A leucine sat amid polar and positively charged side chains on a helix of the target, a LexA repressor DNA-binding domain-containing protein from Enterobacteriaceae.

Target sequence: MVNKELTVRQKEVFDLLVKYQSEHGYPPTISELSRLMGVVSPNAAALQLRALQRKEAITIVPGAHRGIKINSQPPQPVTEGK

Starting minibinder, 63 residues: SNSEEVLIDYIDDVRFALELAKGNPPSEAEQLYKAVVKDFEGEVSEEQLEIGRKIYEDWIANQ

Folding the sequences together gives this model.
Amino acid sequence: MVNKELTVRQKEVFDLLVKYQSEHGYPPTISELSRLMGVVSPNAAALQLRALQRKEAITIVPGAHRGIKINSQPPQPVTEGK
Amino acid sequence: SNSEEVLIDYIDDVRFALELAKGNPPSEAEQLYKAVVKDFEGEVSEEQLEIGRKIYEDWIANQ
Repeated sequence: MVNKELTVRQKEVFDLLVKYQSEHGYPPTISELSRLMGVVSPNAAALQLRALQRKEAITIVPGAHRGIKINSQPPQPVTEGK
Repeated sequence: SNSEEVLIDYIDDVRFALELAKGNPPSEAEQLYKAVVKDFEGEVSEEQLEIGRKIYEDWIANQ
């Protein structure tokens, strides 16, 4: 799937980012994201973040503290069934 | 979009995983490489997956 659709894992990680930002008003750090993902290494989170940026779901601001930006864009697939 | 774009993405992620693993125990490289493979199973062919495997194996041999 290359058409900006997220894989199952990518969607899970994206949803964690959205939930964290909704609850706190700012995005998680990479370390906080890795803990939310339940992985032992921030490198696993970094891989997913790069994939999400490639799919244009997020933008990473290099060198910025809490530099994960969620691109606003609901494609709205999940709200119609509820 | 096309299989060439997906292959390029796969290889780029394999190389990035190995860059992230540099200076860490070899088990980190294996875990990250396997995560990339899992994300791209069904997206690229078995022959294309093998290209990434050869990159990983070469990286391991040079550590």

That leucine, target L47, lay against A17 on the binder's first helix and L32 and V36 on its second. Nearby, acidic binder residues paired with target R50 and R54. All structures were computed, and each substitution's effect was judged from the predicted interface, not measured. Each design was made from, and compared with, the best so far, called the parent sequence.

## Design 1: L20N

L20N, in helix 1, left predicted affinity about the same. Like leucine, asparagine rested against target N43 and formed a backbone hydrogen bond to it. The two side chains have similar size and branching, so shape may have mattered more here than hydrophobicity. The parent sequence kept L20.

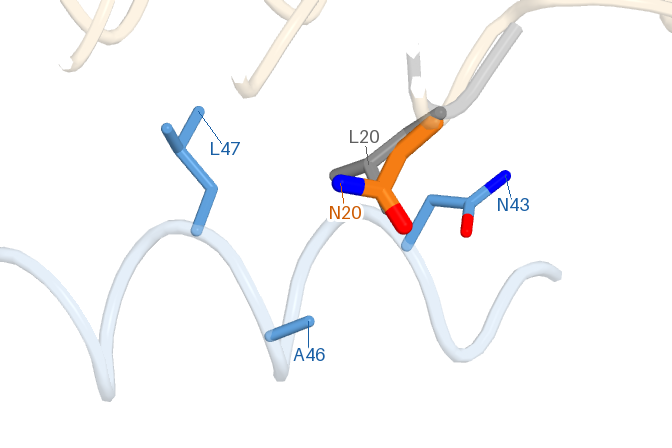
L20N near target N43, A46 and L47, with the old side chain gray, the new one orange and target residues blue. These views use one predicted model apiece and draw its polar contacts as dashes; the description keeps to bonds found in a majority of the models.

## Design 2: D9S and L20F

Combining D9S and L20F in helix 1 gave a poorer predicted binder. Binder D9 had formed a salt bridge with target R54, and L20 had contacted target N43, but the variant could not be placed reliably. Lost charge pairing or crowding by the ring could have been responsible. Neither substitution was kept.

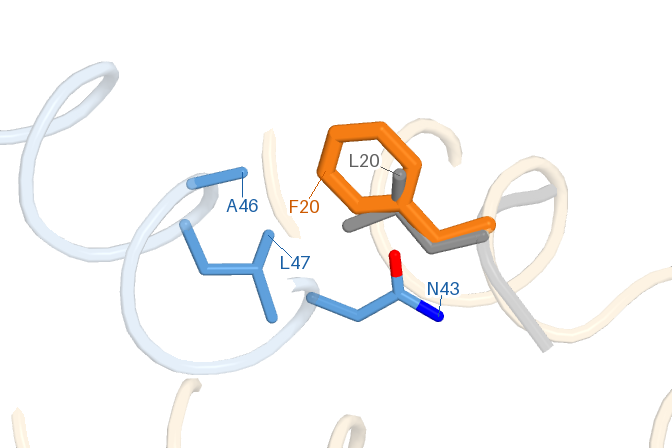
L20F beside target N43, A46 and L47.

## Design 3: F40Y

F40Y, in helix 2, was computed to be strongly favorable. Phenylalanine had only grazed target R54, whereas tyrosine lay against target T7 and hydrogen-bonded to Q10 and R54. The added hydroxyl probably gave the ring a way to engage this polar surface. Y40 entered the parent sequence.

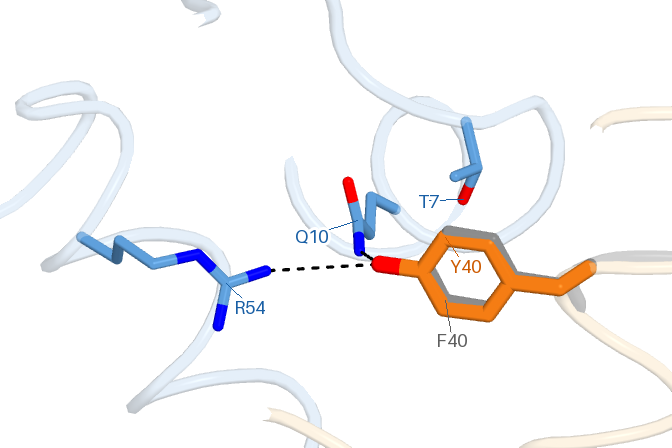
F40Y with target T7, Q10 and R54, the old binder superimposed on the new pose.

## Design 4: L32A

Predicted affinity was much lower with L32A in helix 2. Leucine had covered target N43 and A44, while alanine made no consistent contact. Binder A17 and L20 also lost touch with target L47, and binder E28 lost its hydrogen bond to target S41. New contacts elsewhere did not compensate, suggesting that leucine's bulk helped seat both helices. L32 stayed.

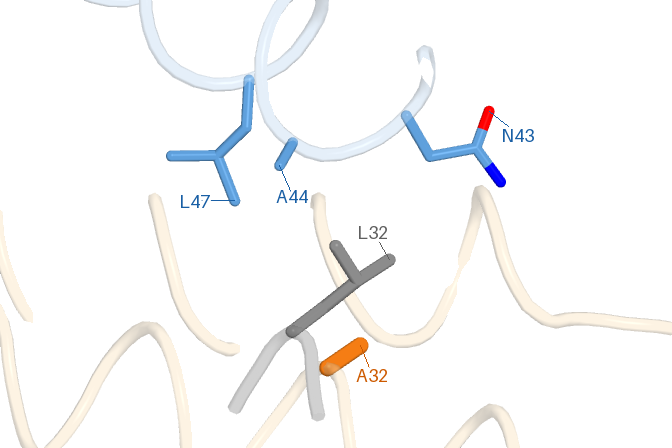
L32A facing target N43, A44 and L47.

## Design 5: A17V

The design carrying A17V in helix 1 was predicted to bind far more weakly. Alanine had sat against target L47, and with valine no dependable binding arrangement emerged. There was probably too little room for the extra methyl groups, although valine's lower helix propensity may have contributed. A17 was retained.

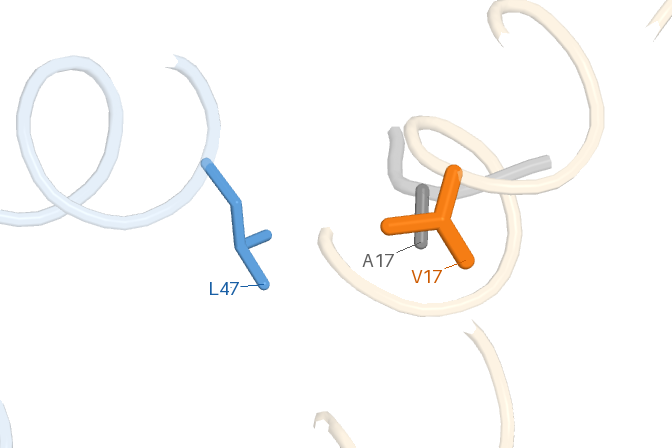
A17V next to target L47.

## Design 6: D12V

D12V, in helix 1, was computed to be roughly neutral. Aspartate's salt bridges with target R50 and R54 gave way to simple packing against R54, and other contacts lapsed, including binder Y40's hydrogen bond to that arginine. These salt bridges apparently added little, perhaps because pairing charges costs them some hydration. The parent sequence was unchanged.

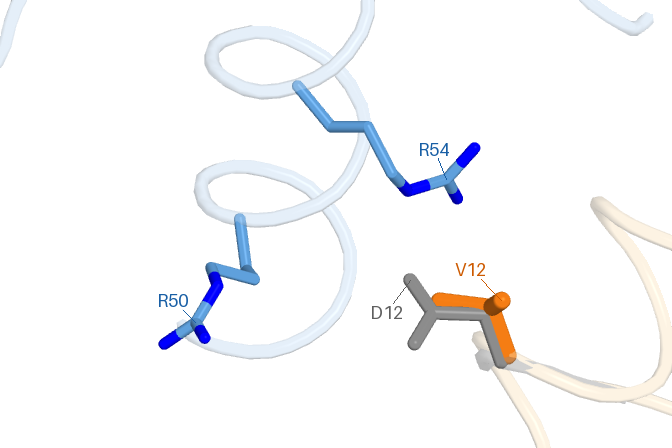
D12V alongside target R50 and R54.

## Design 7: L20I

L20I was expected to reduce affinity. In the current parent sequence, this helix 1 leucine touched target N43 and L47, but isoleucine reached only N43. Isoleucine branches closer to the backbone than leucine or the tolerated asparagine, which may have spoiled the fit. The substitution was dropped.

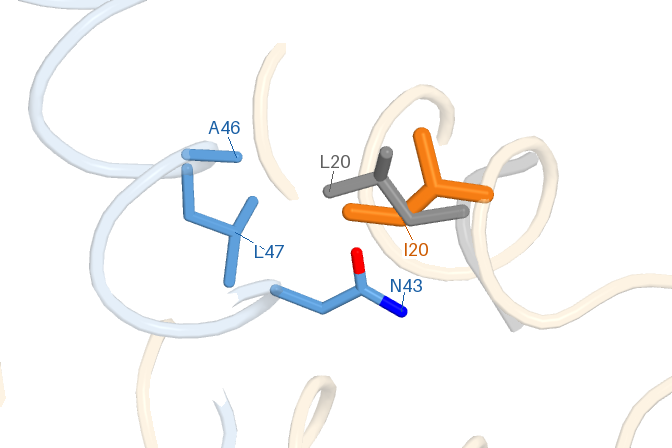
L20I with target N43, A46 and L47.

## Design 8: D39N

D39N, in helix 2, produced a much poorer predicted binder. Aspartate had hydrogen-bonded to target T7 and lain against T7 and R9. Asparagine stayed beside R9 but left T7, bonding to target Q48 instead. Since the shape hardly changed, the likely cause was the loss of negative charge near the arginine. D39 remained.

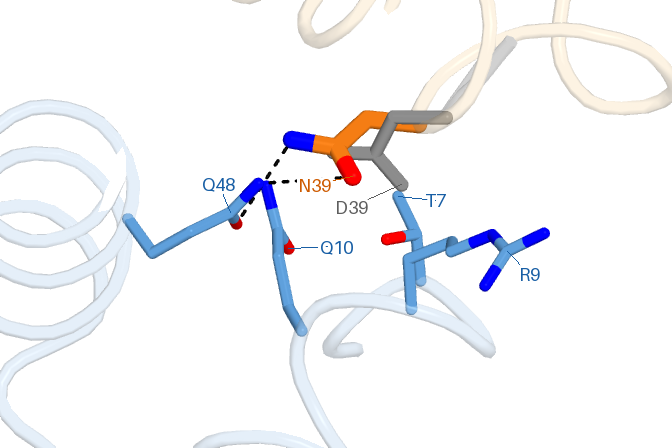
D39N among target T7, R9, Q10 and Q48.

## Design 9: L32I

L32I, in helix 2, was computed to be strongly unfavorable. Isoleucine held on to target N43 but lost A44. Binder A17 also parted from target L47, and binder D39 switched its hydrogen bond from target T7 to Q48. Together with L32A, this suggested that the position needed leucine's shape as well as its volume, and L32 was kept.

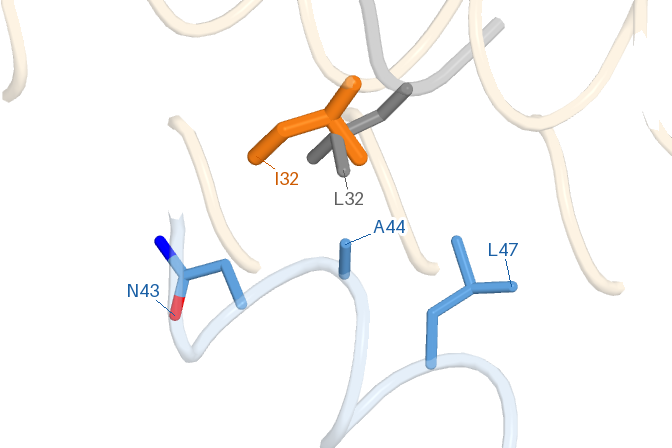
L32I near target N43, A44 and L47.

## Design 10: E43Y

With E43Y, in a binder loop, the design was predicted to bind more tightly. Tyrosine preserved glutamate's contact with target T7 and added a hydrogen bond to the backbone of target V8. A rigid ring with a polar tip plausibly suited both roles. Y43 joined Y40 in the parent sequence.

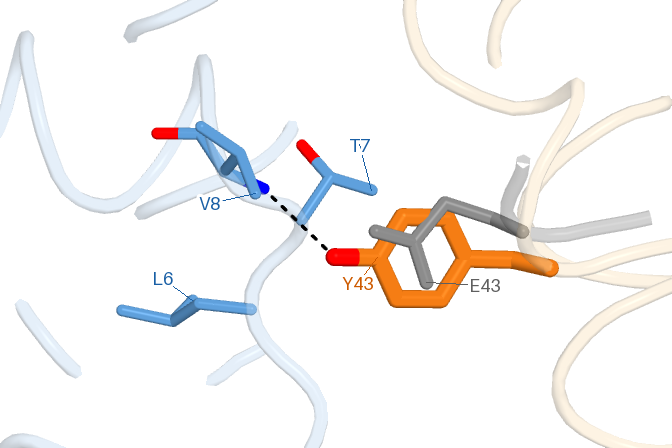
E43Y beside target L6, T7 and V8.

## Design 11: E28Y and D39Q

Together, the helix 2 substitutions E28Y and D39Q were expected to reduce affinity sharply. Binder E28 had hydrogen-bonded to target S41 and N43, and binder D39 had adjoined target R9, but the variant's placement was uncertain. Charge loss at position 39 echoed D39N, though its effect could not be separated from that of the bulky tyrosine. Both were discarded.

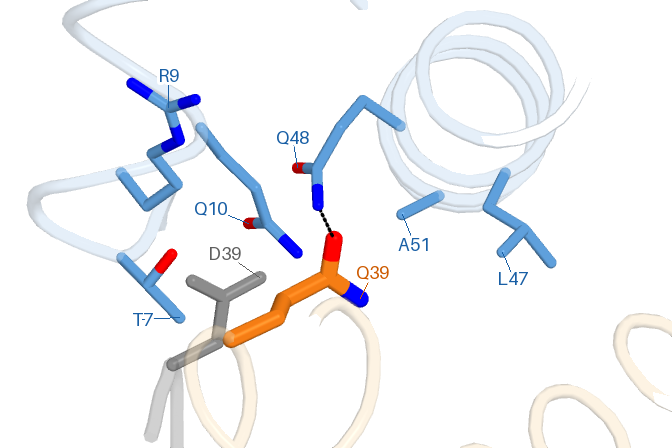
D39Q with target T7, R9, Q10, L47, Q48 and A51.

## Design 12: D12K and F16T

Predicted affinity was higher when D12K and F16T were combined in helix 1. Lysine gave up aspartate's salt bridges and lay along target R54, while threonine maintained phenylalanine's contacts with target L47 and R50. Binder E19 gained a salt bridge with target R50 and binder D13 a hydrogen bond to target Q10, although Y40 lost its bond to target R54.

Removing the large ring may have let neighboring polar groups rearrange, but neither substitution was tested alone, so the credit belonged to the pair. Both passed into the parent sequence.

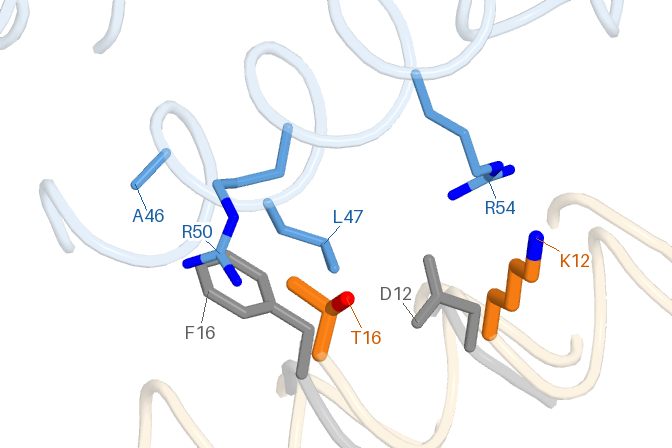
F16T and D12K facing target A46, L47, R50 and R54.

## Design 13: E5W

E5W, early in helix 1, made a far poorer predicted binder. Neither glutamate nor tryptophan touched the target consistently, so the contacts did not explain the result. E5 was left in place.

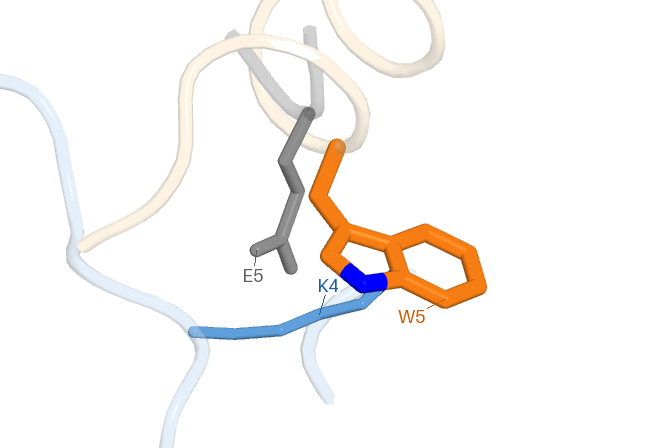
E5W shown with target K4.

## Design 14: D9L and D39L

Pairing D9L in helix 1 with D39L in helix 2 was computed to be highly unfavorable. Binder D9 had formed salt bridges with target R54 and K55, and binder D39 had engaged target T7 and R9. The variant yielded no trustworthy complex. Leucines were probably poor partners for these basic patches, though their separate effects were unknown. Both aspartates stayed.

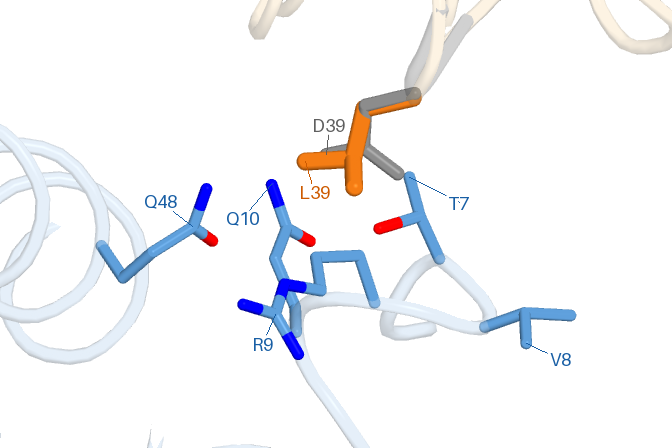
D39L near target T7, V8, R9, Q10 and Q48, the variant overlaid on the earlier design's pose.

## Design 15: L20A

The L20A design was predicted to bind much more weakly. By now this helix 1 leucine spanned target N43, A46 and L47, and with alanine the binder had no well-defined position. A methyl group was presumably too small for the space that leucine, or earlier asparagine, had filled. L20 was retained.

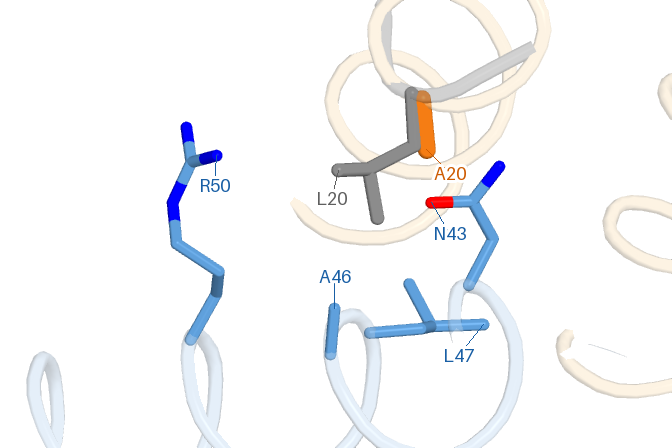
L20A with target N43, A46, L47 and R50, the variant superimposed on the earlier design's pose.

## Design 16: D39E

D39E, in helix 2, made little difference to predicted affinity. Glutamate preserved the contacts with target T7 and R9 and added hydrogen bonds to Q10 and Q48, while binder V36 lost contact with target L47. The extra bonds brought no net benefit, but the contrast with asparagine supported a role for negative charge. The parent sequence kept D39.

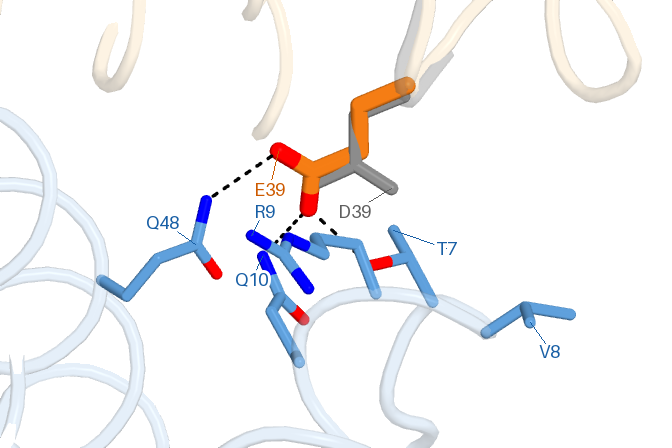
D39E among target T7, V8, R9, Q10 and Q48.

## What the predictions favored

The best design carried D12K, F16T, F40Y and E43Y, and was a far better predicted binder than the start.

Final sequence: SNSEEVLIDYIKDVRTALELAKGNPPSEAEQLYKAVVKDYEGYVSEEQLEIGRKIYEDWIANQ

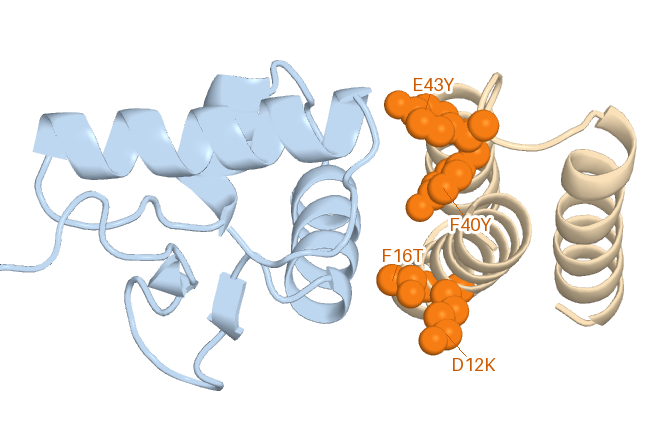
The final complex, with the target pale blue, the binder pale orange and the side chains changed by D12K, F16T, F40Y and E43Y as orange spheres.

The predictions favored a closely fitted center around target N43 and L47: a small alanine at binder position 17, leucine at 32, and leucine at 20, where the similarly shaped asparagine was tolerated. Beside it, they favored tyrosines at binder positions 40 and 43, whose rings met target T7 while the residues hydrogen-bonded to target Q10 and the V8 backbone.

The value of charge depended on location. Binder position 39, near target R9, fared best with an acid of either length. Binder D9, D13 and E19 paired with the basic patch of target R50, R54 and K55, and binder E28 bonded to target S41 and N43, though none of these acids was tested alone. Position 12 needed no acid, and lysine there was favored together with threonine at 16.

The changes to avoid, by these predictions, were enlarging A17 to valine, shrinking L20 or L32 to alanine or replacing either with isoleucine, neutralizing position 39, and placing tryptophan at position 5.